# A nanobody interface with a Bacillaceae IDEAL domain-containing protein

The target was an IDEAL domain-containing protein from Bacillaceae.

Target sequence: MKRENSFAELTKASLENTQQKDKFIQSVYIDLLIQEALLKEKRRVIKEKIDEAIDQCDRESFFLLAKQLTEIEEQLNA

Starting nanobody, numbered sequentially: QVQLVESGGGLVQAGGSLRLSCAASGFISSVASMGWYRQAPGKQRELVAAISSRGITNYGDSVKGRFTISRGNAKNTVYLQMNSLSVEDTAVYYCARLYGGETDGGGGVGVAYWGQGTQVTVSS

Predicted complex (target, then binder):
Amino acid sequence: MKRENSFAELTKASLENTQQKDKFIQSVYIDLLIQEALLKEKRRVIKEKIDEAIDQCDRESFFLLAKQLTEIEEQLNA
Amino acid sequence: QVQLVESGGGLVQAGGSLRLSCAASGFISSVASMGWYRQAPGKQRELVAAISSRGITNYGDSVKGRFTISRGNAKNTVYLQMNSLSVEDTAVYYCARLYGGETDGGGGVGVAYWGQGTQVTVSS
Repeated sequence: MKRENSFAELTKASLENTQQKDKFIQSVYIDLLIQEALLKEKRRVIKEKIDEAIDQCDRESFFLLAKQLTEIEEQLNA
Repeated sequence: QVQLVESGGGLVQAGGSLRLSCAASGFISSVASMGWYRQAPGKQRELVAAISSRGITNYGDSVKGRFTISRGNAKNTVYLQMNSLSVEDTAVYYCARLYGGETDGGGGVGVAYWGQGTQVTVSS
């Protein structure tokens, strides 16, 4: 970063722009971690509900839950 | 399925304003990072503005001070307020759901999902 803007001082504005961009990127990574955790927990719950639907021979619930599972797995693989 | 639906595009006189909206669907839309990109004919798609779920923003250099990105109260909708428009802002504007990765236009993040785009045309 340094020296060109003389050198260390030249670009308080440029340094601030770099810090803002890094803060934004970090915030995006935090969003991704939260999203993954939420999707994994929902996947676990849906798989439990699918097992229950099978045990009870509930075809309507099974097909709805299977669709939801597919949608969640697509998002986890994105 | 993740879907992004843009609205608010159209024709506007130079110096005018437009507000674009993007509604995201899907289970985790309220915690998603989102942004707007644009593509003028013959040019590469470039970052306009982006916002994380916590409200941290990033803007392209050519739009700083004129455009403002914000999230709605439910956080699954983002808005782009475009002021002081000029002919150079004419483009197809795309809503995007972001993730961390290489930039594709200067934002420092990648795009996981794209909207279909909305045309903005600025006449002189």

All structures and binding effects described here, however plausible, were computed and not measured.

## CDR1 and CDR2 near target S27 and D31

The first variant combined A32G and R54S. Binder A32 had grazed target D31 and Q35, while R54 had hydrogen-bonded to target S27. When these mutations were introduced, predicted affinity fell. S54 lost the hydrogen bond, and the CDR1 contacts shifted: S29 and V31 gained packing, but F27 and I28 lost theirs against target L38. Glycine may have loosened the loop.

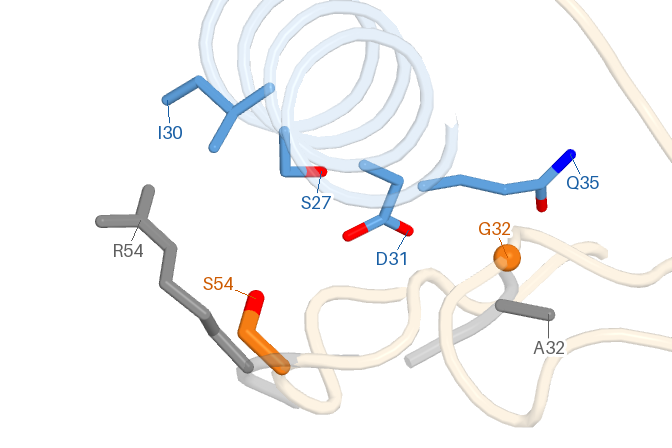
A32G and R54S near target S27, I30, D31 and Q35, with old side chains in gray, new ones in orange and target residues in blue. These views use one predicted model apiece and draw its polar contacts as dashes; the text follows the consensus of the predictions, so the two can differ.

R54S was next paired with E102Y, at a CDR3 position that had made no lasting contact. With this pair, predicted affinity stayed about where it was, and the starting design remained the parent. Y102 did not engage the target, and S54 only skimmed it. The R54 hydrogen bond thus appeared dispensable, making A32G the likelier cause of the earlier decline.

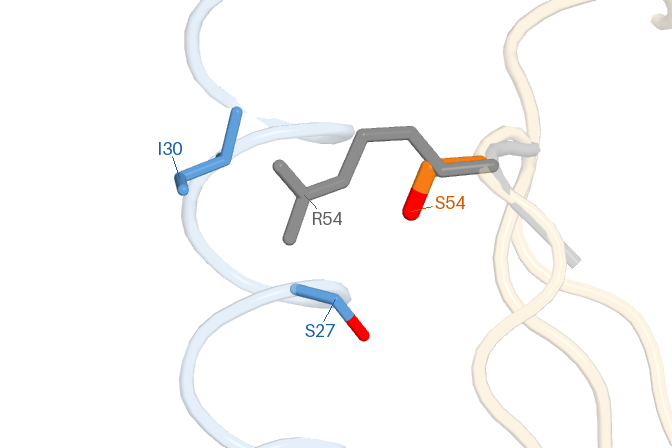
R54S beside target S27 and I30.

## CDR3 and the neighbouring loops

Another variant carried T57L, R97K and Y99T. T57 had lightly touched target F24, R97 had hydrogen-bonded to target Q35, and Y99 had rested against target L32. Here the mutations raised predicted binding, and the variant became the parent. K97 kept the bond to Q35, the L57 backbone bonded to target Q20, and T99 made only slight contact. Elsewhere, the binder's G26 backbone bonded to target Q75 and L98 met target V28, although F27 lost its packing. Removing the bulky tyrosine may have let the binder settle differently, but no mutation was tested alone.

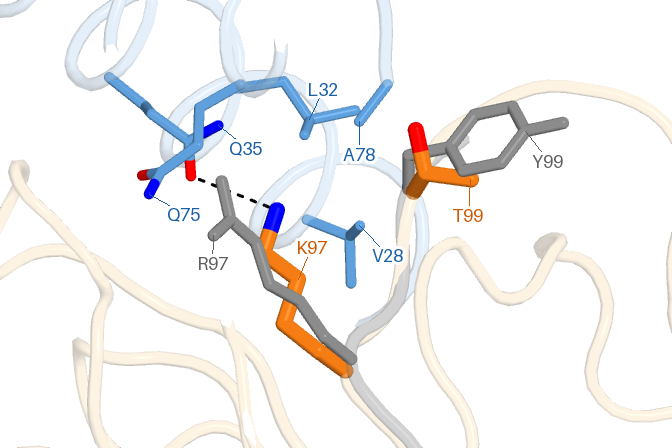
R97K and Y99T among target V28, L32, Q35, Q75 and A78.

R54S was then combined with V109I. In this parent, R54 had hydrogen-bonded to target S27, lain against I30 and formed a salt bridge with D31, while binder V109 had contacted target I25 and V28. When both mutations were made, predicted affinity rose, and both were carried forward. I109 extended to target Y29, and the backbones of binder G108 and I28 bonded to target Y29 and Q35, respectively. Since S54 gave up contacts and had not accompanied a gain before, better filling of a hydrophobic patch by isoleucine was the likelier explanation.

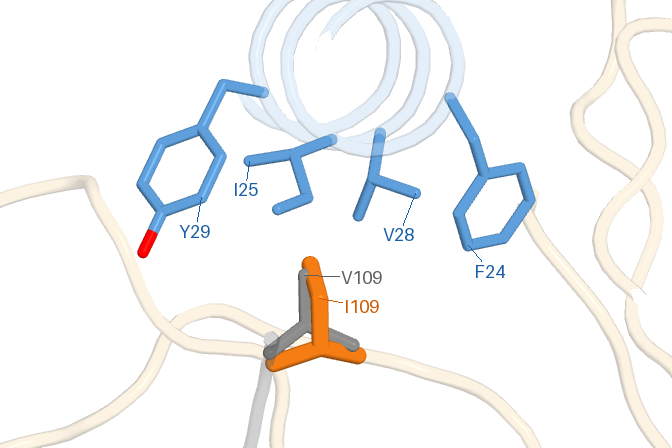
V109I against target F24, I25, V28 and Y29.

F27R, V31Y and L98W were introduced together. F27 had brushed target Q75, V31 had sat against target I34, Q35 and L38, and L98 had covered target F24 and V28. With these mutations, predicted affinity fell sharply. No reliable complex was obtained, so new contacts could not be assigned. Large aromatic rings plausibly overfilled sites suited to valine and leucine.

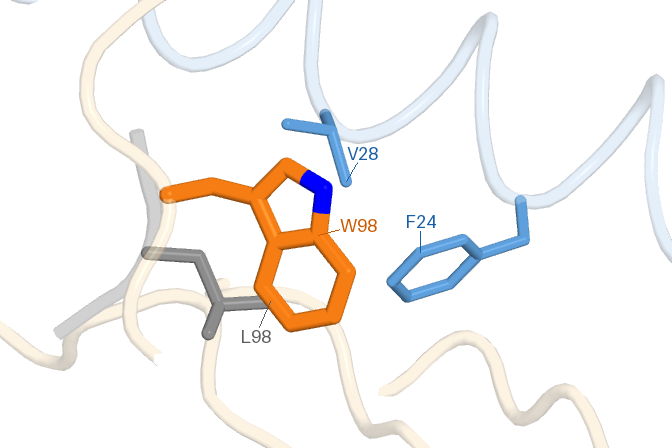
L98W beside target F24 and V28.

V31A shortened the side chain facing target I34, Q35 and L38, while L57T restored threonine where the backbone had bonded to target Q20. Here the pair lowered predicted binding. T57 kept its bond, which therefore did not require leucine. A31 no longer reached L38, however, and nearby binder G26 and I28 lost their backbone hydrogen bonds. The bulk of valine probably helped to seat CDR1.

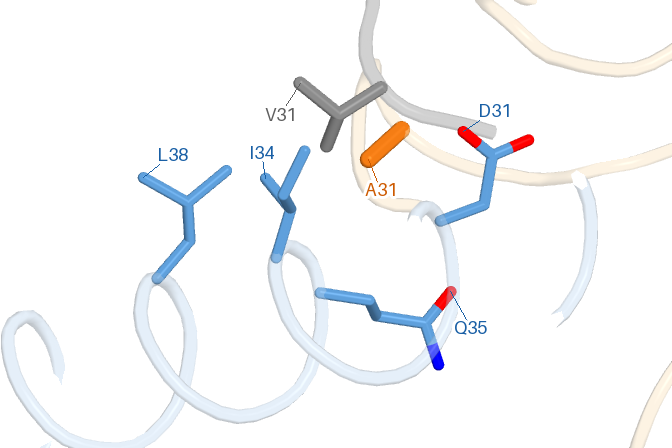
V31A near target D31, I34, Q35 and L38.

## The target helix from F24 to L32

N58K and T99F altered an asparagine that had lain against target F24 and a threonine that had grazed target V28, L32 and A78. When they were put into the binder, predicted affinity dropped steeply. K58 retained the F24 contact and formed a salt bridge with target D22, while F99 gained no close packing. Backbone bonds to target Q20 and Y29 disappeared, suggesting a displacement that the salt bridge could not offset.

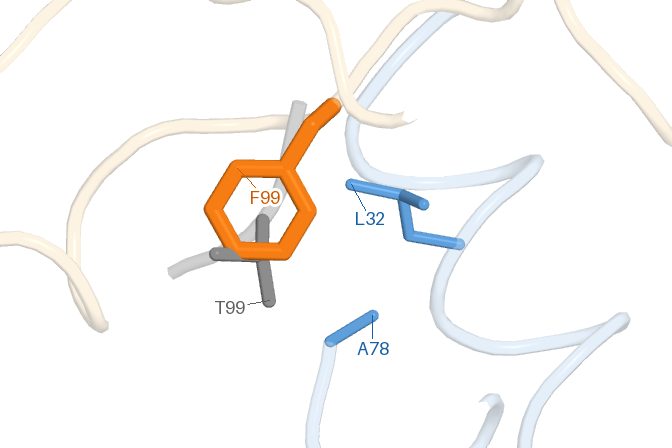
T99F near target L32 and A78.

The next variant comprised A32S, I56T and I109T. A32 had only skimmed target D31 and Q35, whereas I56 had lain across target K23, F24 and S27, and I109 across target I25, V28 and Y29. With these mutations, modelled affinity fell greatly, and the binder could not be placed with confidence. Threonine is smaller and more polar than isoleucine, so both hydrophobic contacts were probably weakened at once.

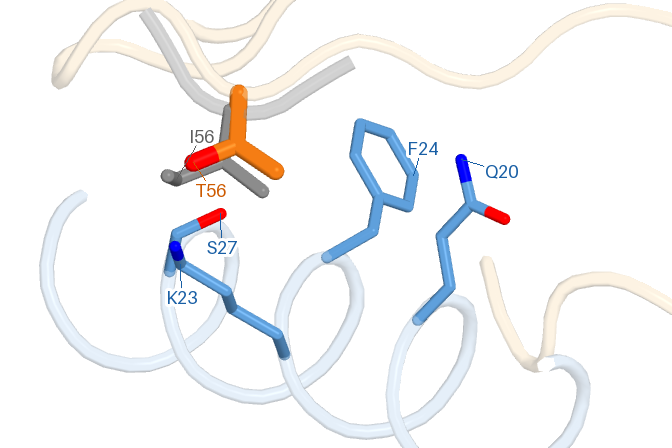
I56T beside target Q20, K23, F24 and S27.

S33I and S52R replaced two serines. S33 had touched target V28 and hydrogen-bonded to D31, and binder S52 had lain against and bonded to target S27. Here the mutations severely lowered predicted binding, leaving no dependable model of the complex. Each removed a bonding hydroxyl and added bulk where there was probably little room.

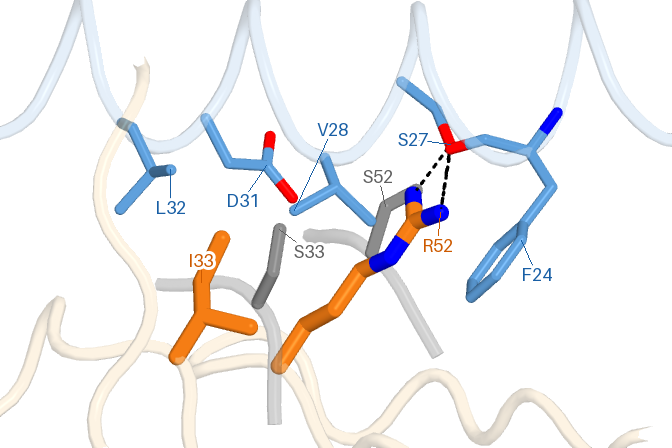
S33I and S52R among target F24, S27, V28, D31 and L32.

N58F was paired with G108V. N58 had contacted target F24, and the G108 backbone had bonded to target Y29. When both were introduced, predicted affinity held roughly steady, and the parent was retained. F58 still met F24, while V108 kept the backbone bond and added packing against target I25 and Y29. The contacts did not explain why this extra packing brought no benefit.

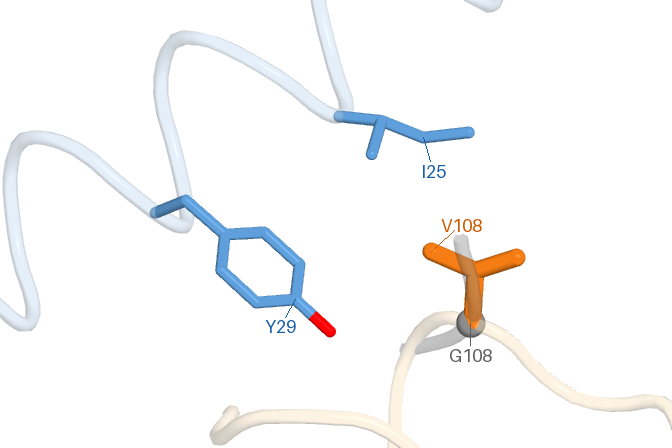
G108V beside target I25 and Y29.

## The loops around target D31 and Q35

V31Y, S33R and T99Y enlarged three side chains. V31 had contacted target I34, Q35 and L38, S33 had bonded to target D31 beside V28, and T99 had grazed target V28, L32 and A78. With this set, predicted affinity fell far below that of the parent, and the binding geometry was uncertain. Although arginine could in principle pair with D31, crowding probably outweighed any attraction.

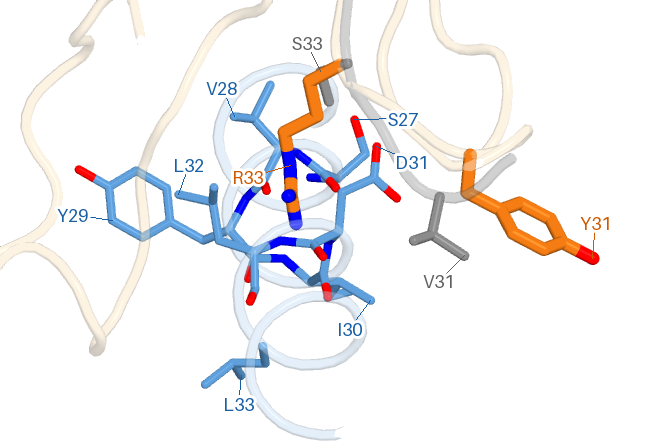
V31Y and S33R, superimposed on the parent's pose, with target S27, V28, Y29, I30, D31, L32 and L33.

S53K, L57V and Y113A followed. S53 had bonded to target D31 through both backbone and side chain, the L57 backbone had bonded to target Q20, and Y113 had brushed target E74, Q75 and A78. Here the mutations greatly lowered computed binding, and no trustworthy arrangement emerged. Loss of the serine hydroxyl was a plausible cause, though it could not be separated from the other changes.

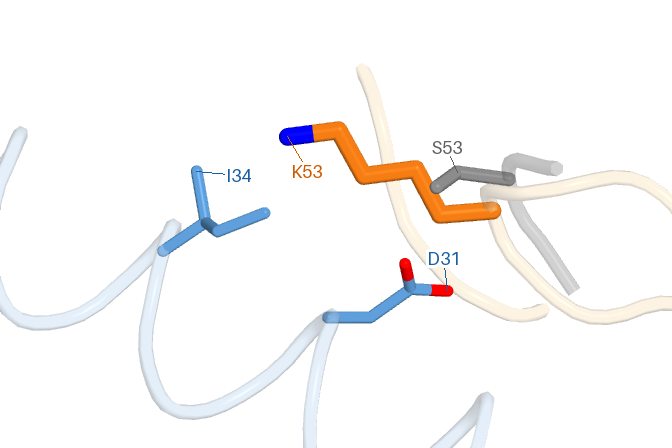
S53K, superimposed on the parent's pose, near target D31 and I34.

G26L, S52N and L57F affected residues that had hydrogen-bonded to target Q75, S27 and Q20, respectively. When these mutations were made, predicted affinity fell. F57 preserved its backbone bond, but L26 lost steady contact, and N52 lay against target S27 and D31 without hydrogen bonding. The losses at positions 26 and 52 seemed to outweigh a new contact between binder F27 and target K42.

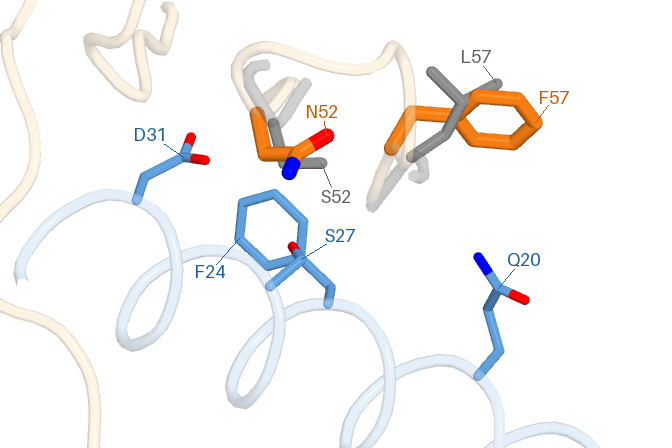
S52N and L57F near target Q20, F24, S27 and D31.

S33F was combined with S54E and T99I. S33 had engaged target V28 and D31, while S54 had only skimmed target S27, and T99 target V28, L32 and A78. With these mutations, expected affinity dropped sharply, and the complex could not be modelled reliably. As in the other variants at position 33, a large residue had replaced a bonding serine and probably did not fit. E54 may also have been repelled by target D31.

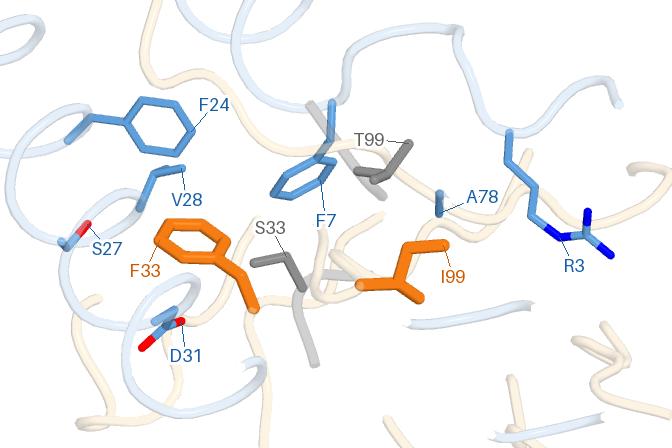
S33F and T99I, superimposed on the parent's pose, with target R3, F7, F24, S27, V28, D31 and A78.

Another variant contained V31R, G101F and G106S. V31 had rested against target I34, Q35 and L38, the G101 backbone had bonded to target Y29, and G106 had made no persistent contact. Here the mutations lowered predicted binding by a wide margin and left the binder's position unresolved. Arginine was probably ill suited to the largely hydrophobic site, and replacing the glycines may have restricted the shape of CDR3.

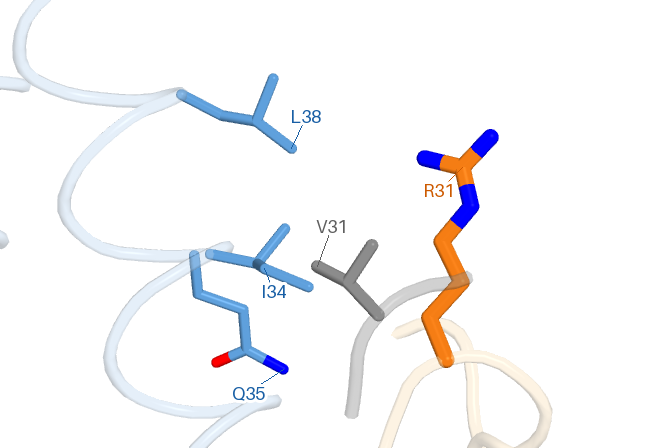
V31R facing target I34, Q35 and L38.

## CDR2 beside target F24, and the edge of CDR1

F27M, S29F and N58E were tested together. F27 had lightly touched target Q75, S29 had lacked a steady partner, and N58 had lain against target F24. When the three were put into the binder, predicted affinity rose, and the variant became the parent. Contacts at the mutated positions were unchanged, although binder Y113 regained packing against target A78. The contacts thus gave little explanation, and attraction between E58 and nearby target K21 remained only a possibility.

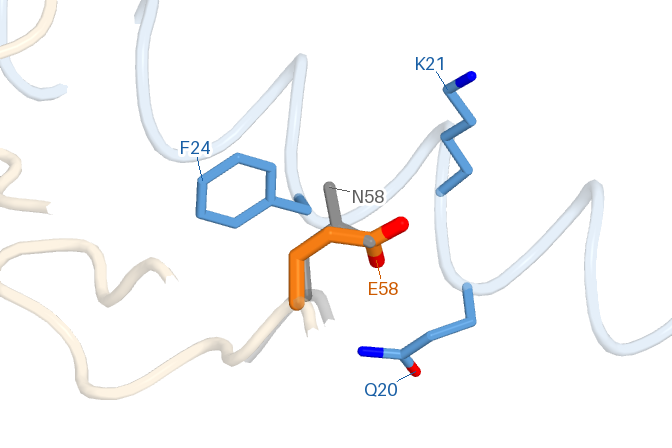
N58E near target Q20, K21 and F24.

S53H and E58W then replaced the serine bonded to target D31 and the glutamate resting against target F24. With this pair, predicted affinity fell. H53 retained the hydrogen bonding to D31 and added packing, and W58 touched target K21 as well as F24, but binder S52 lost its bond to target S27. The larger rings may have shifted CDR2, and removing the negative charge may also have contributed.

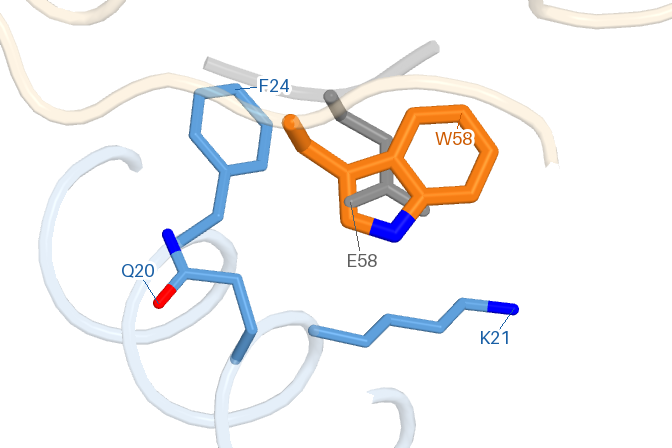
E58W near target Q20, K21 and F24.

## The interface as a whole

The best design carried F27M, S29F, R54S, T57L, N58E, R97K, Y99T and V109I. Its interface was modelled with confidence, and it was predicted to bind far better than the starting nanobody.

Final sequence: QVQLVESGGGLVQAGGSLRLSCAASGMIFSVASMGWYRQAPGKQRELVAAISSSGILEYGDSVKGRFTISRGNAKNTVYLQMNSLSVEDTAVYYCAKLTGGETDGGGGIGVAYWGQGTQVTVSS

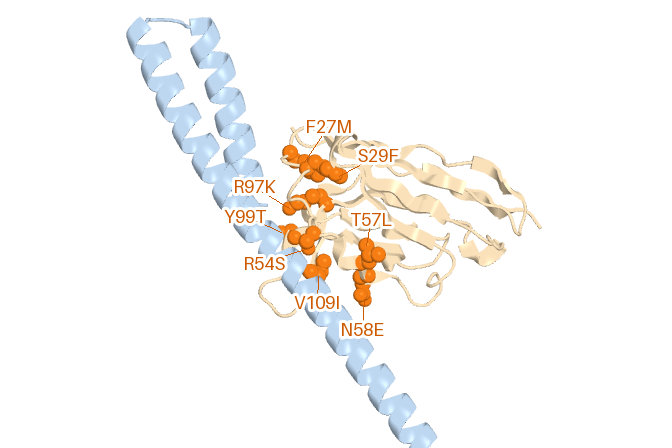
The final complex, with the target in pale blue, the binder in pale orange and side chains that differ from the start as orange spheres.

The predictions favored moderately sized aliphatic side chains along the target's helical surface. Binder I56 and L98 met target F24, L98 and I109 met target V28, and I109 also covered target I25. Further along, binder V31 and I28 together covered target I34, L38 and L39. Between these patches, small hydroxyl-bearing residues were preferred, with binder S33 and S53 bonding to target D31 and S52 to target S27. Binder K97 bonded to target Q35, and the backbones of G26, L57, G101 and G108 added bonds to target Q75, Q20 and Y29. Threonine at position 99 and glutamate at 58 were favored, although only in combination with other mutations, and arginine at 54 was unnecessary.

The predictions disfavored variants that enlarged the serines at 33, 52 or 53, replaced V31 with a smaller, aromatic or charged residue, or made I56 and I109 polar. Variants that added bulk at 98, 99 or 101 also fared poorly, although each carried other changes. Extra packing or a new salt bridge did not improve predicted binding when the binder's serine or backbone hydrogen bonds were lost in exchange.